The target is a nucleotidyltransferase domain-containing protein from Eubacteriales: MDTNVLNELVEGILDIFNTQVIRIVLYGSYAKGTNTSESDVDVALLLNGNLNERTEDKLPDLVVDLNLKYDKVFSVIDIDYAFFLMRK

The starting binder is a nanobody, numbered sequentially rather than by an antibody scheme: EVQLQASGGGLVQAGGSLRLSCAASGSDVRFFESAWYRQSPGKERELVAKSSRGKTYLADSVKGRFTISNDAAKNTVDLQMNSLKPEDTAVYYCNALVADPGSPRFEYDRVWGQGTQVTVSS

Modelled complex:
Amino acid sequence: MDTNVLNELVEGILDIFNTQVIRIVLYGSYAKGTNTSESDVDVALLLNGNLNERTEDKLPDLVVDLNLKYDKVFSVIDIDYAFFLMRK
Amino acid sequence: EVQLQASGGGLVQAGGSLRLSCAASGSDVRFFESAWYRQSPGKERELVAKSSRGKTYLADSVKGRFTISNDAAKNTVDLQMNSLKPEDTAVYYCNALVADPGSPRFEYDRVWGQGTQVTVSS
Repeated sequence: MDTNVLNELVEGILDIFNTQVIRIVLYGSYAKGTNTSESDVDVALLLNGNLNERTEDKLPDLVVDLNLKYDKVFSVIDIDYAFFLMRK
Repeated sequence: EVQLQASGGGLVQAGGSLRLSCAASGSDVRFFESAWYRQSPGKERELVAKSSRGKTYLADSVKGRFTISNDAAKNTVDLQMNSLKPEDTAVYYCNALVADPGSPRFEYDRVWGQGTQVTVSS
């Protein structure tokens, strides 16, 4: 996969969430190298803290923009790190 | 697991210079985003400088005096601090979003370093 595309996604995420970003992980077929041109690009985003009203739409908007720019389907899921830590 | 180590702090006279370095543990660690923060007693930690893929940000209070750079040979992120003022006295922390280019997983982890004390006397 072109690392420039992934880097642009990561930069956009950092512009939105800044230090709330704890981890960004590519998973699914792209991570395993089993992807096709029609495969989704699956990304997990581990965040510290909750989204607020000003940031709720920014992640979907970023994803839509990148999907159009690169003719891809990015699938980004966000995980609350504080909630993750409180699980046993 | 990547760890960050900040170094280069110390006591310096006003008008002097210091160079802080932030080194990652392990080999071949790549900095995607790196930043320096500082915290004075009783105050919140504040962003001083940030670098992301060749783009840089400097807080207004340090523009023209501080420079953030990557040193690829040493695998460090450096903060050059010139024309230091007593108000620059703080514990300085590095923070980075790091990736190991040898990893088969494309994973970026945010890591904080331990602080290094900078004291600027008048």

The site on the target combines a helix, bearing N7, V10, E11 and L14, with a strand running from I22 to L26. The binder's CDR3 lies along that strand, where F106, Y108 and R110 form backbone hydrogen bonds with target L26, I24 and I22, respectively. Binder F32 in CDR1 rests against the helix, and R53 in CDR2 forms a salt bridge with target E11. All structures and binding outcomes here are computed, not measured.

The first design is D109N/R110N, and relative to the starting binder, predicted binding improves. At CDR3 position 109, a hydrogen bond to target R23 replaces the salt bridge. The shorter N110 gives up target N18 and T19 but keeps its bonds to the backbone of V21 and I22, while binder K50 gains a salt bridge with target D15. Neutral amides appear sufficient here, though neither replacement can be credited alone. This design becomes the baseline.

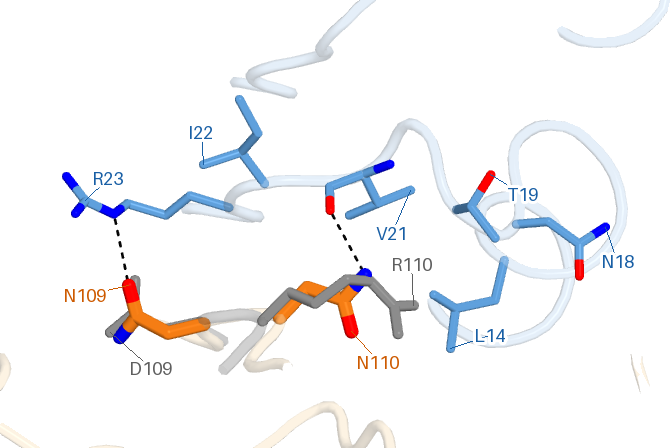
D109N/R110N is shown beside target N18, T19, V21, I22 and R23, with old side chains gray, new ones orange and target residues blue. These views use one predicted model apiece and draw its polar contacts as dashes; the text follows the consensus of the predictions, so the two can differ.

The binder with L97I/P104N is predicted to outbind the baseline. In CDR3, I97 covers target L14 as leucine does, and N104 grazes target A31 and K32, where proline has no lasting contact. Binder E33 and K50 lose their contacts with target L14 and D15. A better hydrophobic fit or a freer loop could help, but the contacts do not settle it. Both replacements carry forward.

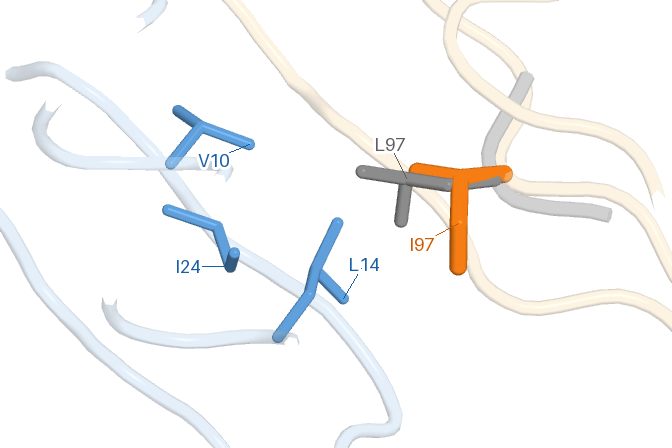
L97I is shown with target V10, L14 and I24.

Once I97L/F106N is introduced, the nanobody becomes a weaker binder in the prediction. The restored L97 still touches target L14. N106 keeps the backbone bond to target L26, but its side chain leaves that leucine for A31, and binder Y108 loses its packing against target V10. A polar amide is plausibly a poor substitute for a ring beside leucine. The baseline stands.

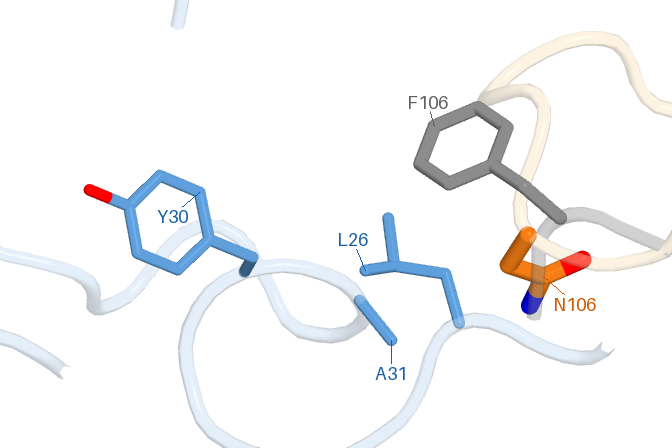
F106N is shown with target L26, Y30 and A31.

In the computational screen, G54T/F106I is predicted to strengthen binding. I106 preserves both the backbone bond and the packing with target L26, suggesting that a hydrophobic side chain serves here without being aromatic. T54 in CDR2 only brushes target E11. Binder R105 gains contact with target Y27, while framework W112 leaves target T19. The two replacements share the credit and enter the baseline.

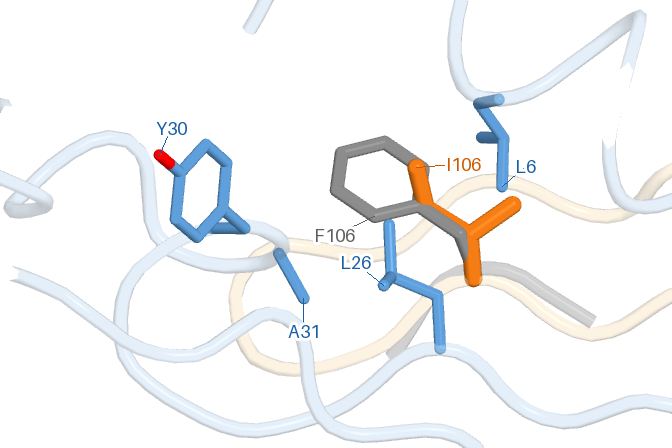
F106I is shown with target L6, L26, Y30 and A31.

With A99K/R105S, computed binding stays about where it is. Binder position 99 makes no steady contact as either alanine or lysine. S105 keeps target Y27 but loses V25, and binder N104 settles against target K32. The long arginine seems dispensable, but neither replacement is kept.

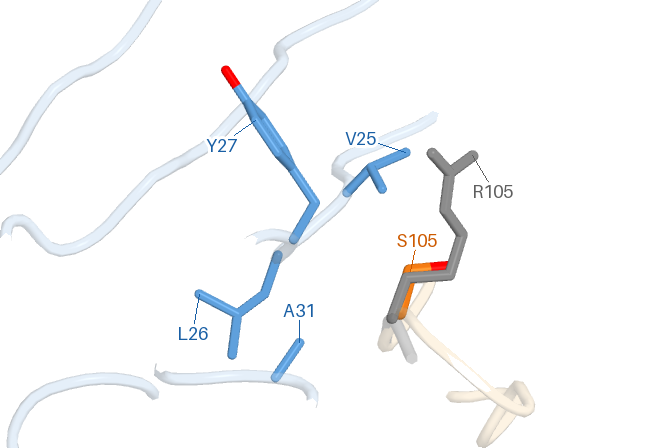
R105S is shown with target V25, L26, Y27 and A31.

For the V29I/Y108F design, binding is expected to deteriorate sharply. In the baseline, binder V29 in CDR1 has no steady contact, while Y108 lies against target V10 and I24. The new complex cannot be placed reliably, so contacts cannot show whether the missing hydroxyl or the larger CDR1 residue is responsible. The baseline is unchanged.

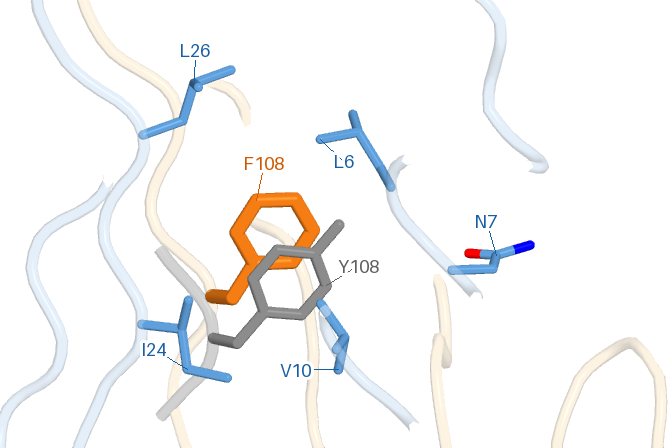
Y108F is shown with target L6, N7, V10, I24 and L26.

Next is R105S/Y108F; relative to the baseline, predicted binding deteriorates. F108 retains the backbone bond and the packing with target V10 and I24, and adds L6. S105 only skims target V25 and Y27, against which arginine packs. Looser loop contact or loss of the hydroxyl may outweigh the added hydrophobic contact, and the pair is dropped.

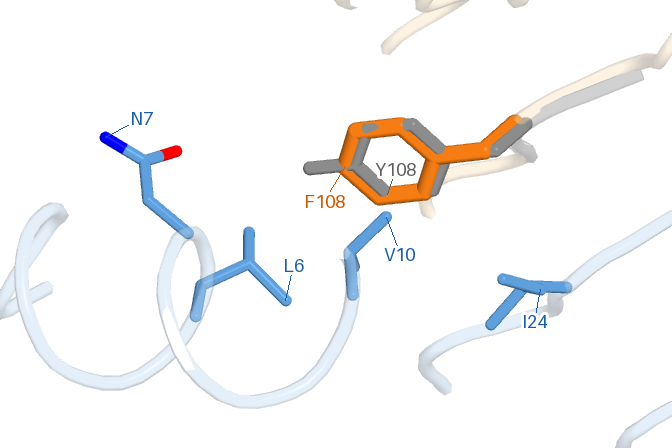
Y108F is shown with target L6, N7, V10 and I24.

The binder with T56I/Y108F is predicted to underperform the baseline by a wide margin. CDR2 position 56 has no steady contact before or after. F108, however, now meets target Y27, A44, I79 and F84 and lacks the backbone bond to I24. The binder is modelled in a different pose, which suggests that this pair makes the original strand pairing less favorable. Neither replacement is retained.

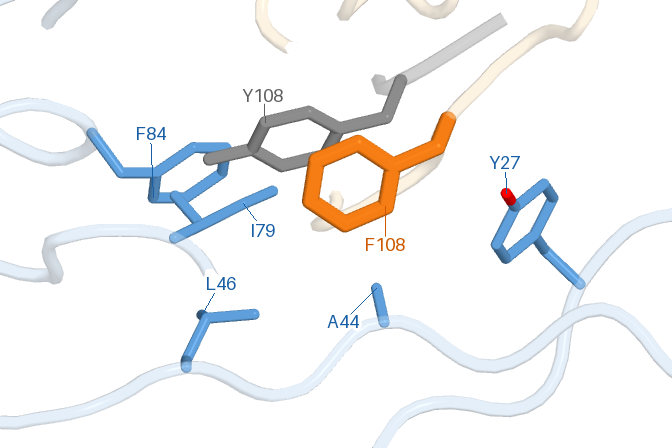
Y108F is shown with target Y27, A44, L46, I79 and F84, with the old binder laid onto the new pose.

Once S52T/Y108F is introduced, modelled binding is neither appreciably tighter nor weaker. F108 sits against target L6, V10 and I24 with its backbone bond intact. In CDR2, T52 forms a hydrogen bond to target E11 that serine lacks, and framework Y37 and W112 pick up target N18 and T19. These additions may offset a cost of phenylalanine, although T52 is not tested alone. The baseline stays.

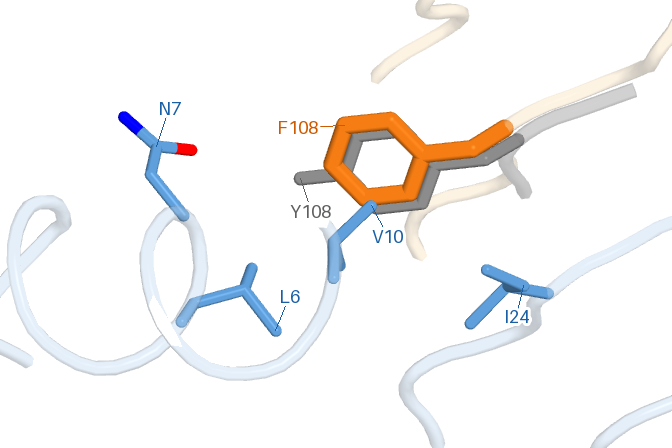
Y108F is shown beside target L6, N7, V10 and I24.

In the screen, R53L/Y108L is predicted to weaken binding greatly. Leucine cannot reproduce the salt bridge from binder R53 to target E11, and at 108 it removes the flat ring lying on target V10 and I24. Either loss could matter, but no dependable pose emerges to distinguish them. The design is set aside.

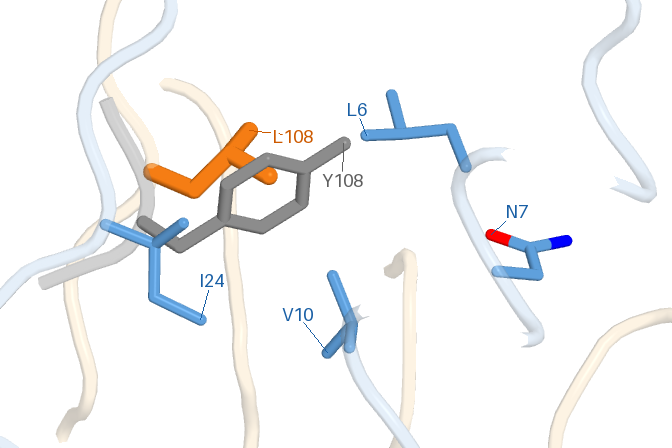
Y108L is shown with target L6, N7, V10 and I24.

With T54V/Y108I, computed binding goes down steeply. V54, like threonine, only grazes target E11. I108 holds on to target I24 but no longer reaches V10, and binder F32 shifts from target E11 and L14 toward L6. A short, branched residue at 108 seems unable to span strand and helix as the ring does. The baseline holds.

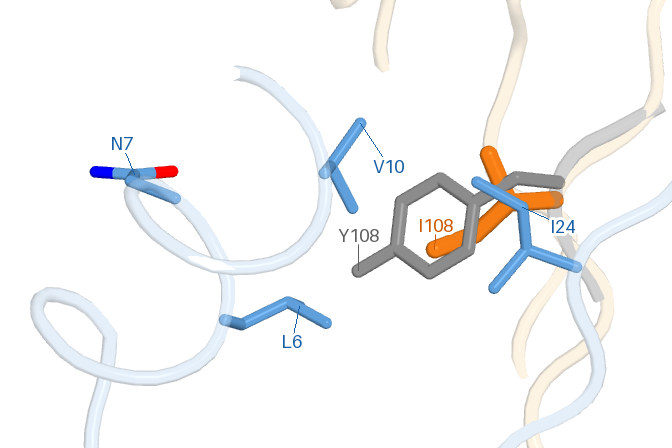
Y108I is shown with target L6, N7, V10 and I24.

For the F32S/I97S design, binding is expected to be far poorer. In the baseline, binder F32 covers target N7, V10, E11 and L14, and binder I97 also meets that leucine. Small polar serines would presumably leave this helical surface uncovered, though the new pose is too uncertain to confirm it. Both replacements are discarded.

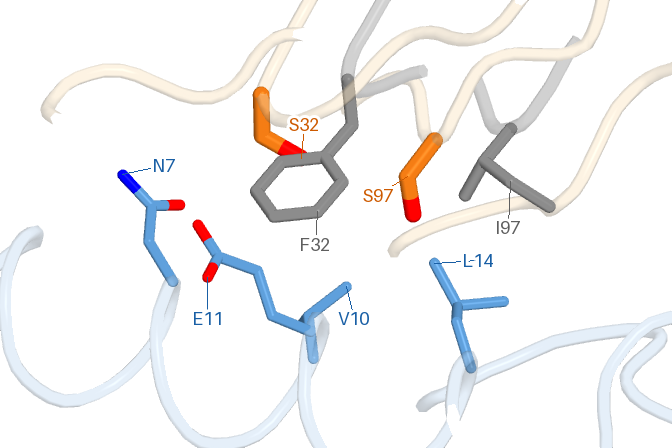
F32S/I97S is shown with target N7, V10, E11 and L14.

Next is F32S/G102S; relative to the baseline, predicted binding deteriorates severely. Again there is no trustworthy pose. Binder I97 is intact here, and G102 in CDR3 only brushes target A31 in the baseline. Loss of the F32 ring is therefore the likeliest common cause, although replacing glycine could also strain the loop. Neither is carried forward.

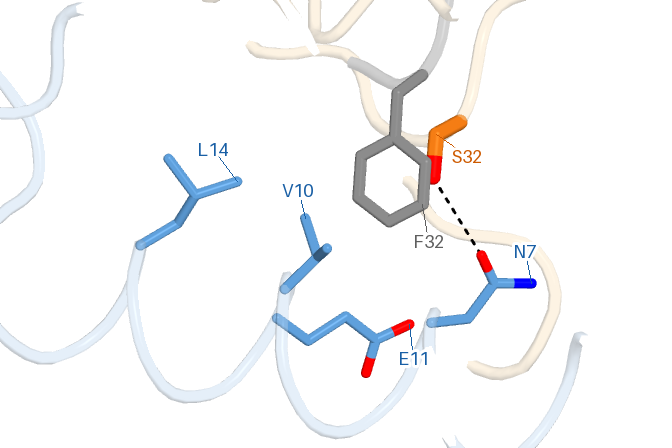
F32S is shown with target N7, V10, E11 and L14.

The binder with I106K/Y108I falls far short of the baseline in the prediction. Both backbone bonds survive, but K106 packs against target A31 instead of L26, and I108 against target L6 instead of V10 and I24. Binder F32 again loses target E11 and L14. Strand pairing appears insufficient without suitable side-chain packing, and the baseline remains.

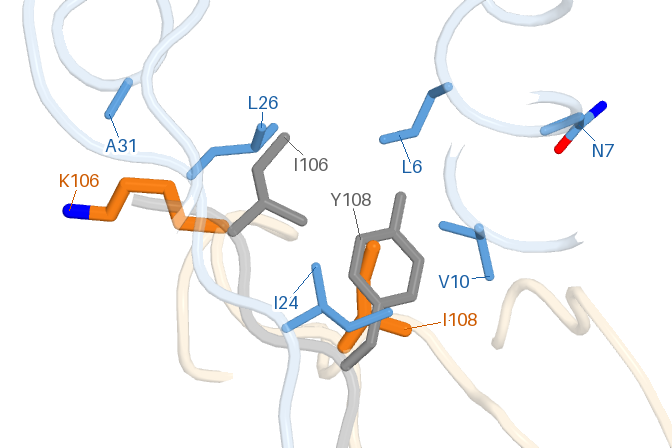
I106K/Y108I is shown with target L6, V10, I24, L26 and A31.

Once S103P/R105S is introduced, predicted affinity is essentially unchanged. P103 touches target A31 and K32 as lightly as serine does. S105 again keeps target Y27 without V25, while binder N104 gains target K32. This stretch of CDR3 seems tolerant, but the replacements are not adopted.

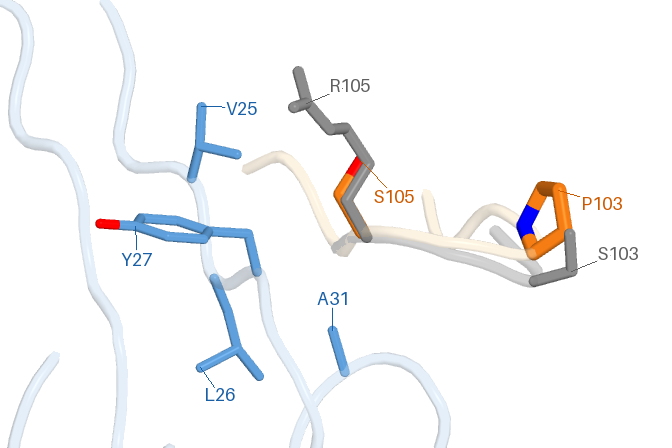
S103P/R105S is shown with target V25, L26, Y27 and A31.

In the screen, G102E/Y108F is predicted to weaken binding substantially. The design puts a charged side chain in place of a flexible glycine near target A31 and removes the hydroxyl from the ring on target V10 and I24. With no reliable pose, the contacts offer no explanation. The baseline is kept.

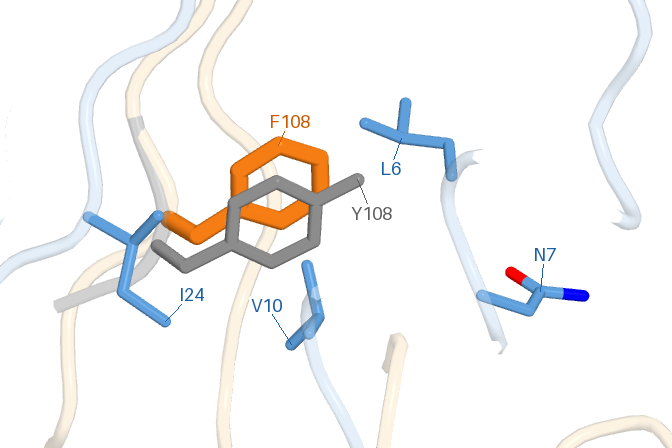
Y108F is shown among target L6, N7, V10 and I24.

The best design overall carries G54T/L97I/P104N/F106I/D109N/R110N. It is predicted to bind far better than the starting nanobody, with moderate confidence in its modelled interface. Its sequence is: EVQLQASGGGLVQAGGSLRLSCAASGSDVRFFESAWYRQSPGKERELVAKSSRTKTYLADSVKGRFTISNDAAKNTVDLQMNSLKPEDTAVYYCNAIVADPGSNRIEYNNVWGQGTQVTVSS

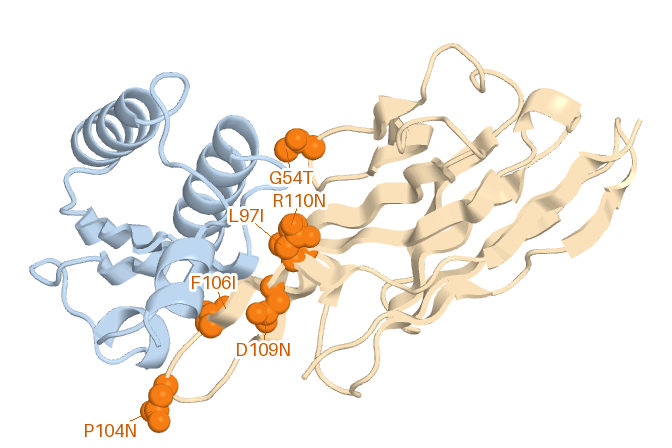
The whole final complex is shown with the target pale blue, the binder pale orange and the side chains that differ from the start as orange spheres.

The predictions favor a binder whose CDR3 positions 106, 108 and 110 pair with the backbone of the target strand while hydrophobic side chains cover the neighboring surface. Position 106 does best with a nonpolar residue, such as isoleucine, against target L26. Position 108 favors tyrosine across target V10 and I24; designs with phenylalanine at best break even, for reasons the contacts leave unclear. On the target helix, the favored arrangement has aromatic binder F32 over V10 and L14, binder I97 beside L14, and positively charged binder R53 opposite E11. Neutral asparagines suit binder positions 109 and 110, and 103 to 105 allow some variety.

Because the replacements come in pairs, these single-position preferences remain inferences. The predictions argue against polar or charged residues at 106, aliphatic residues at 108 and serine at 32, even in those designs where the backbone pairing survives.